The most distinctive residue of this site is an arginine, a positive charge set among the leucines and isoleucines of a helical surface. It belongs to a DRTGG domain-containing protein from an Acidobacteriota bacterium, and the sequence used here may be only one domain of that protein. The binder is a 64-residue minibinder that meets the site with two helices. Every structure and every outcome below was computed by a model, not measured at the bench, so whether any of these designs really binds is unknown.

Target sequence: MANPASSKSLTLADVRDLLEAEVLNGNDLSIKVETIGAADLLSDVLATSKPGTLLLTGLVSAQVIRTAIITDLCGVVFVRGKRPTEDIISLARESNIPVLATKLRMFEAAGRLYKAISEIQ

Starting binder sequence: SLEELIREIAYLVYRMEQIEAEIRRNPENERELAREYLRLDEEAERLEREVFEIKMRERRRRNQ

Backbone model:
């Protein structure tokens, strides 16, 4: 279990386990998640996301990765069993953006992460 | 500033999302709307490159 004295937060490894997710890109799952965002409109992500946000989305588009780059997201989780195409994964790899996929729907995925964050803090 | 650039990109992307919705509602206007979409996309791409260059310059400074 994480050490309480070390500024506890979820890592991408925790997210993988909580969401029963497949890791599609990313070699460092110790990256810490500062906050969770859930959105299917990229204009909302661009307008409101803070660096270190993990994005949950059902939108499959290369623009998701470009948005992650410019807003400094810590990663992207595709929900509802959505899978990015190989060119999207290649862009994420080139840009060091972690990508996960889960079969969970948005509300369940966000709920599990929200509960886990609340229990840490 | 970087914040101003990102706000401009957000606005351009918002307009593109509105155009996509309008094309779905009124496909007879697709040609005209697609032309505007492309114009917005070109400008968004330009600003995204500017943001990327700022981030790369900042990264180089921190590594020195």
């Amino acid at each position: 279990m994480a050490n309480p004295a070390s500024s506890k937060s979820l890592t991408l490894a925790d997210v993988r386990d909580l969401l029963e997710a497949e890791v599609l890109n990313g070699n460092d799952l110790s990256i810490k998640v500062e906050t969770i965002g859930a959105a299917d409109l990229l204009s909302d992500v661009l307008a409101t996301s803070k660096p270190g946000t993990l994005l949950l989305t059902g939108l499959v588009s290369a623009q998701v990765i470009r948005t992650a780059i410019i807003t400094d997201l810590c990663g992207v989780v595709f929900v509802r069993g959505k899978r990015p195409t190989e060119d999207i994964i290649s862009l994420a790899r080139e840009s060091n953006i972690p990508v996960l996929a889960t079969k969970l729907r948005m509300f369940e995925a966000a709920g599990r992460l929200y509960k886990a964050i609340s229990e840490i803090q | 500033s970087l914040e101003e650039l990102i706000r401009e990109i957000a606005y351009l992307v918002y307009r593109m999302e509105q155009i996509e919705a309008e094309i779905r509602r009124n496909p007879e206007n697709e040609r005209e709307l697609a032309r505007e979409y492309l114009r917005l996309d070109e400008e968004a791409e330009r600003l995204e490159r500017e943001v990327f260059e700022i981030k790369m310059r900042e990264r180089r400074r921190r590594n020195q």

The arginine is the target's R66. In the starting design, E48 on the binder's second helix formed a salt bridge with it and also touched the target's I70. Nearby, binder V51 and K55 lay against I70 too, and K55 paired with the target's D72. The binder's first helix supplied I9, A10 and V13, which covered the target's L46 and its neighbors. At the far end, binder E17 hydrogen-bonded to the target's S43 and to the backbone of L42 and S43.

The first variant carried four mutations, I6L, I9Y, E48P and K55E, and its predicted affinity decreased. I9 had rested on the target's L46 and I70, E48 had paired with R66, and K55 had paired with D72. The model gave no trustworthy placement for the replacements. Proline has no charge to offer R66, and glutamate at 55 would probably repel D72, but the four changes cannot be separated. The starting design was kept.

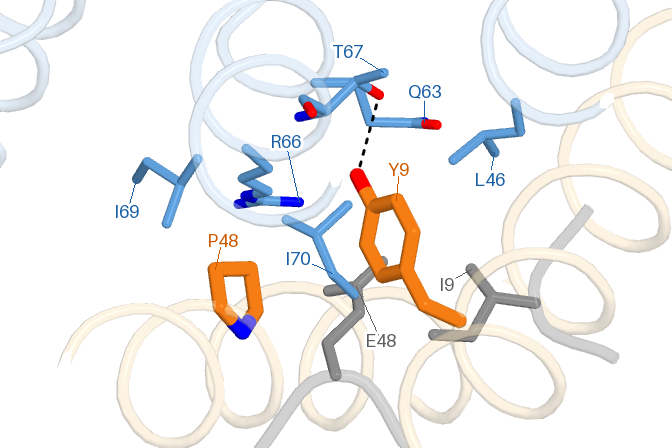
I9Y and E48P on the binder, with the old side chains in gray, the new ones in orange and the target's L46, R66 and I70 among the residues in blue. These views use one predicted model apiece and draw its polar contacts as dashes; the text goes by what most predictions agree on, which may be fewer bonds.

Y14F and M16Y came next, and predicted binding was essentially unchanged. Both positions sit at the rim of the first helix, where Y14 made slight contact with the target's S43 and M16 with its Q63, and the new side chains did the same. E48 lost its salt bridge with R66, while R59 gained a hydrogen bond to the backbone of the target's S95. With no gain, the starting design stayed in place.

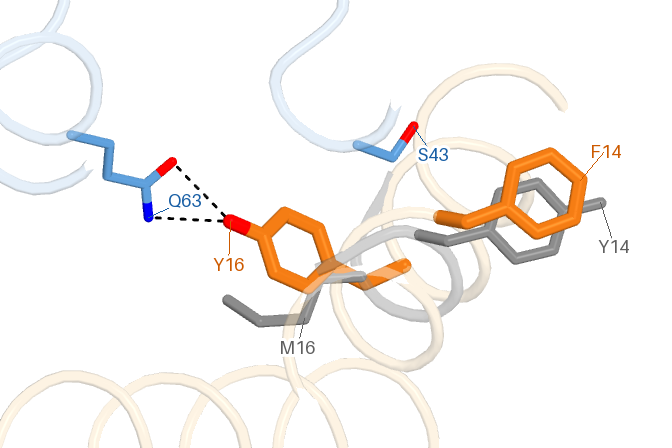
Y14F and M16Y on the binder's first helix, near the target's S43 and Q63.

The variant with E17L and K55I was much less likely to bind, by the model. E17 had held the target's S43 and the backbone beside it, and K55 had paired with D72. Leucine and isoleucine can do neither, which may be why the pose was no longer reliable, though the pair does not show which loss mattered more. The starting design was still the one to beat.

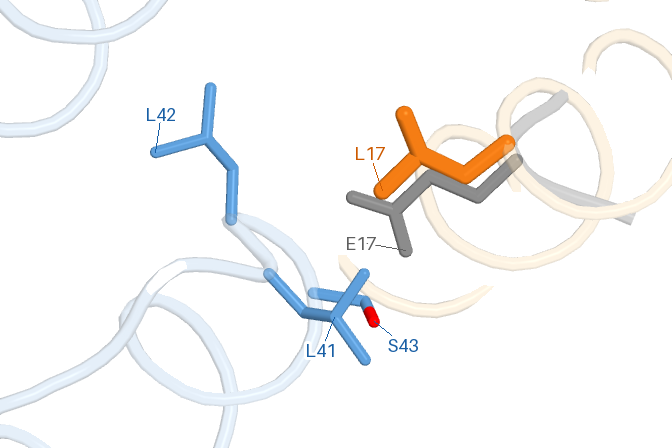
E17L, laid onto the earlier design's pose, beside the target's L41, L42 and S43.

A milder change at the same glutamate, E17Q, was joined by A10V, and together they were predicted to be damaging. A10 is a small residue against the target's L46, and valine is bulkier. Glutamine can still hydrogen-bond but lacks glutamate's charge, so the charge itself may matter at S43. No confident placement emerged for either residue, and the variant was set aside.

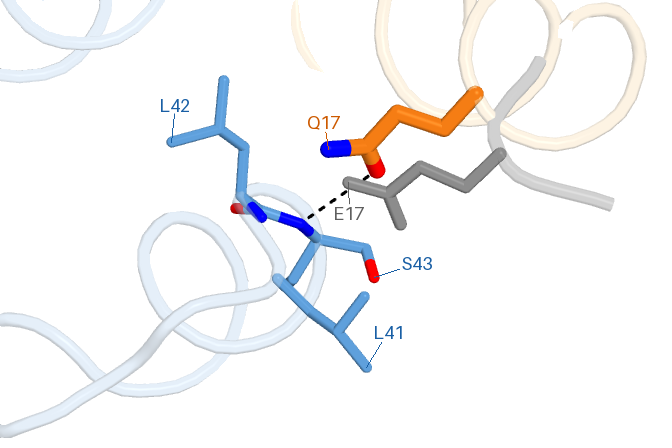
E17Q on the binder, facing the target's L41, L42 and S43.

With L2R and K55M, predicted affinity increased by a large margin. R2 made no steady contact, as L2 had made none. M55 gave up the salt bridge with the target's D72 but still lay against both I70 and D72. A long, uncharged side chain probably suits I70 better than lysine does. Elsewhere, I6 now touched L46, D41 formed a salt bridge with R66, and E45 rested on R66. The two mutations were not tested apart, and the pair became the best design so far.

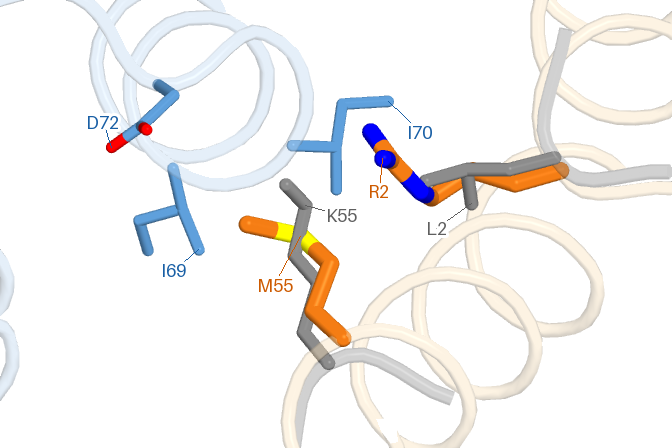
K55M and L2R on the binder, with the target's I69, I70 and D72.

The next variant changed three charged positions, R24E, E36R and R46A, and predicted binding improved. None of the three touched the target before or after, so the contacts do not explain the gain. An effect on the binder's own fold or overall charge is possible but unproven. All three mutations were carried forward.

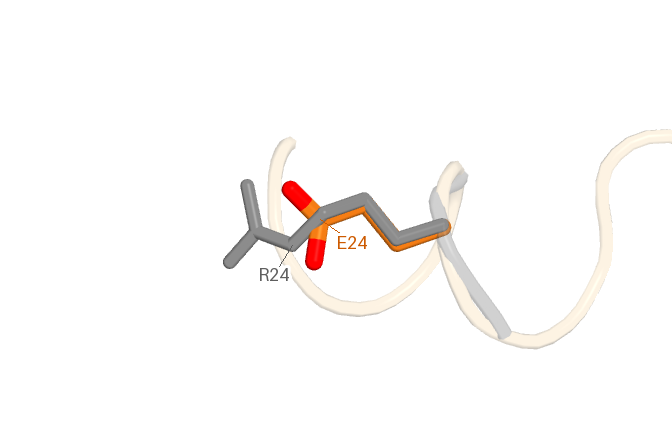
R24E on the binder's first helix, with no target residue close enough to be drawn.

R2L, A10W and D41Q followed, and the combination was predicted to be severely harmful. A10 sat close against the target's L46, where the very large tryptophan would probably not fit. D41 had paired with R66, and glutamine has no charge with which to do so. R2 had only grazed I70. The pose was lost with all three in place, so the blame cannot be divided, and the best design so far was unchanged.

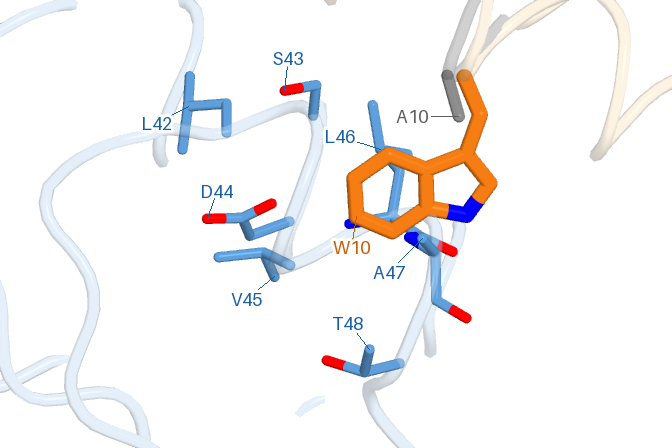
A10W, laid onto the earlier design's pose, against the target's L42, S43, L46 and A47.

Four mutations on the second helix, D41Y, E45W, E48F and M55F, made the variant far less likely to bind, by the model. Before them, D41, E45 and E48 all formed salt bridges with the target's R66, and M55 lay on I70 and D72. The aromatic replacements removed every one of those negative charges at once, which probably left R66 without a partner. No placement could be trusted, and the variant was dropped.

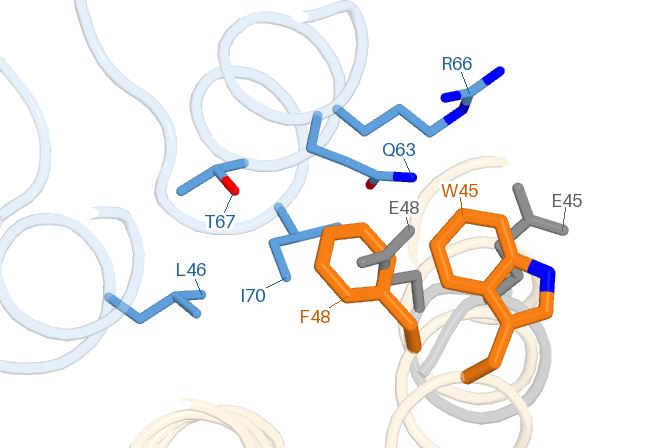
E48F and E45W on the binder, around the target's R66 and I70.

I6V and R7M were together predicted to be advantageous. V6 kept the contact with the target's L46 that I6 had made. R7 had touched nothing steadily, whereas M7 reached A47, and A10 came to touch A47 as well. Extra nonpolar contact may account for the gain, though the variant does not say which mutation supplied it. This became the best design so far.

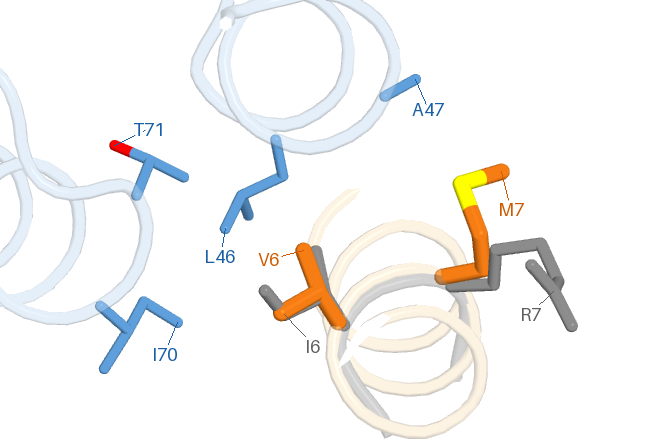
I6V and R7M on the binder, near the target's L46, A47 and I70.

R35A, Y37S, E45L and F52Y were then made together, and predicted affinity increased again. A35 touched nothing, as before, and S37 gave up a slight contact with the target's Q63. L45 lost the salt bridge with R66 but still lay against it, and Y52 kept F52's place on I69. With D41 and E48 still paired to R66, a third negative charge may have been dispensable. The gain belongs to the group, which was carried forward whole.

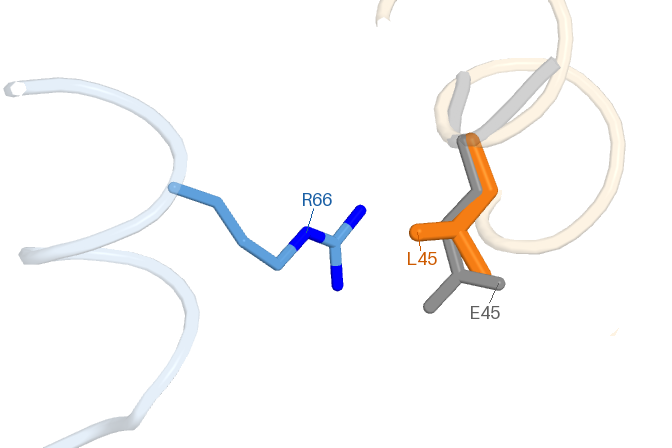
E45L on the binder's second helix, beside the target's R66.

V6M, I9Y, V13A and D41F were predicted to be strongly damaging. V6, I9 and V13 had covered the target's L46 between them, with I9 also on I70 and V13 also on L42 and S43, while D41 had paired with R66. Alanine is smaller than valine and phenylalanine carries no charge, so both cover and pairing probably suffered. The model offered no reliable pose, and the best design so far stood.

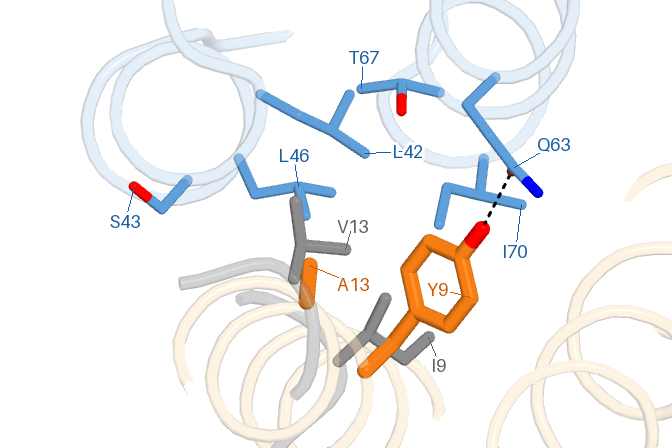
V13A and I9Y on the binder's first helix, near the target's L42, S43, L46 and I70.

V13Y, L45F, E48D and R59M also brought a large drop in predicted binding. E48D is the subtle one: it keeps the negative charge but shortens the side chain that had reached R66 and I70. R59 had by now formed a salt bridge with the target's D72, which methionine cannot make. Tyrosine at 13 is also much larger than valine. Any of these could have contributed, and the variant was rejected.

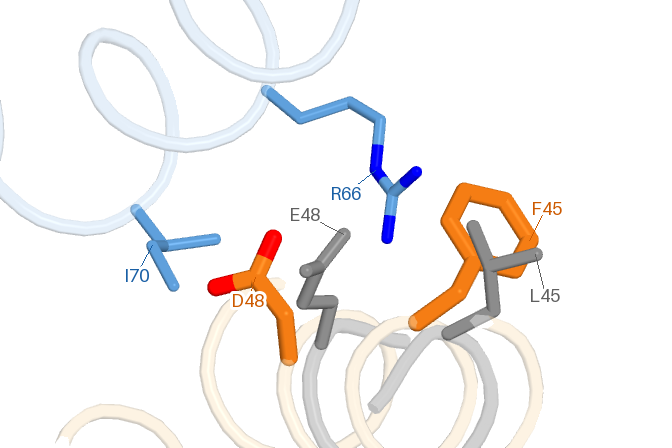
E48D and L45F, laid onto the earlier design's pose, beside the target's R66 and I70.

M7R, which restored the starting residue, was paired with E20Q, and the two were predicted to be tolerated, with no real change. M7's contact with the target's A47 disappeared, and position 20 touched nothing in either form. The contact with A47 therefore seems to be worth little by itself. The best design so far kept its methionine.

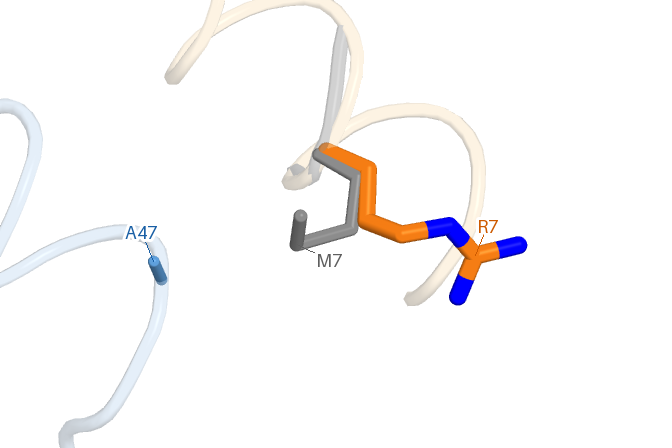
M7R on the binder's first helix, near the target's A47.

D41E and E53A left the variant less likely to bind, by the model. Glutamate has the same charge as aspartate but is longer, and it only grazed the target's R66 where D41 had formed a salt bridge. E48 also lost its contact with the side chains of R66 and I70, and M55 came away from D72. Position 53 touched nothing, so the length of residue 41 is the likelier cause. The variant was not kept.

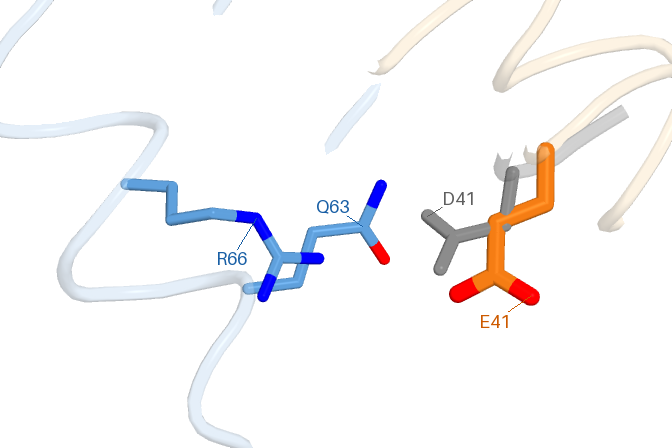
D41E on the binder, facing the target's Q63 and R66.

A10V returned, this time with A44F and R59Q, and predicted affinity decreased sharply. A10 had rested on the target's L46, A44 had only grazed R66, and R59 had paired with D72. Glutamine is neutral, so that pairing would be lost, and both other replacements add bulk. Without a dependable pose the three cannot be ranked, and the best design so far remained.

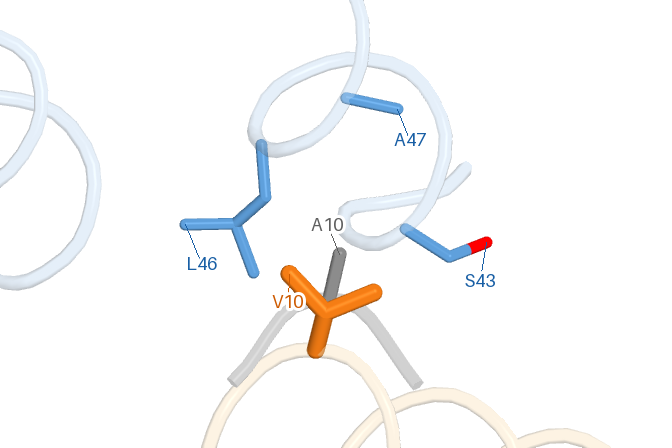
A10V on the binder's first helix, close to the target's S43, L46 and A47.

Y14V and V51Y were together predicted to be very harmful. V14 made the same slight contact with the target's S43 as Y14 had, and Y51 still lay on I70. Around them, however, V6 left L46, M7 left A47 and M55 left I70. Tyrosine's greater size at position 51 may have pushed the helices out of register with the site. The variant was discarded.

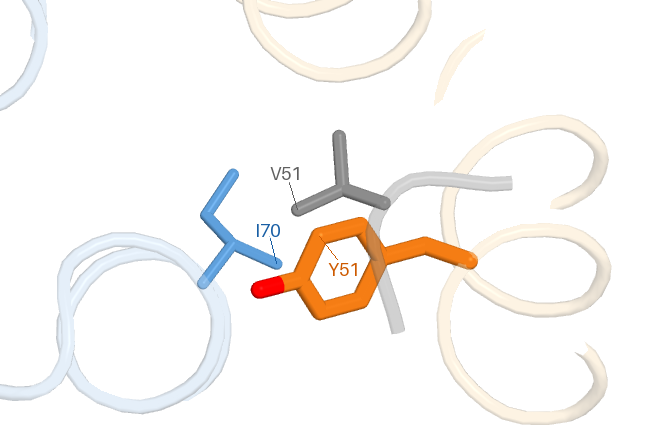
V51Y on the binder's second helix, against the target's I70.

E17S and Y52F, tried together, gave a large fall in predicted binding. F52 held the same contact with the target's I69 as Y52. S17, short and uncharged, reached nothing, so the contact with L41 and the hydrogen bonds to S43 and to the backbone of L42 and S43 all vanished. That loss is the likelier reason, and the earlier design was retained.

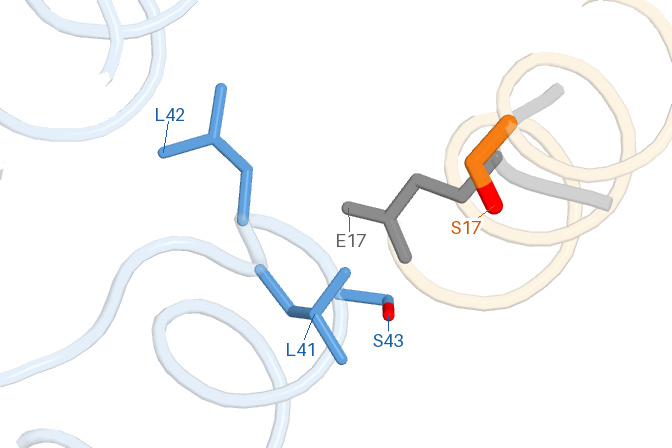
E17S on the binder's first helix, near the target's L41, L42 and S43.

The overall best is therefore the design that took up R35A, Y37S, E45L and F52Y. It is predicted to bind far better than the starting design, and the model is confident of its interface.

Final binder sequence: SREELVMEIAYLVYRMEQIEAEIERNPENERELAARSLRLDEEALALEREVYEIMMRERRRRNQ

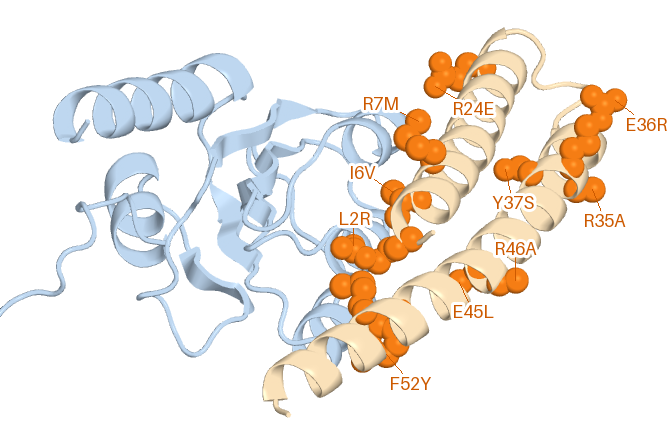
The whole final complex, with the target in pale blue, the binder in pale orange and the side chains that differ from the start as orange spheres.

What the predictions favor at this target is a nonpolar core with charges placed precisely around it. The target's L46 and I70 want modest aliphatic cover: valine at binder position 6, isoleucine at 9, valine at 13 and 51. Position 10 should probably stay small, since every variant with valine or tryptophan there fell, though always with other changes. R66 calls for negative charge from D41 and E48, and neither a neutral replacement nor the same charge at another length did well at either position. Position 45 could give up its charge within a successful group. E17 looks like the anchor at S43, as leucine, glutamine and serine all accompanied losses. Near I70 and D72, methionine at 55 came with the largest gain, while glutamate, isoleucine and phenylalanine appeared only in failing combinations; R59 can then pair with D72. Positions 7, 14 and 16 look more forgiving, although valine at 14 was tested only beside a damaging partner or was itself part of the damage. The things to avoid are bulk against L46, lost charge at R66 and S43, and several core changes at once, which hide their own causes.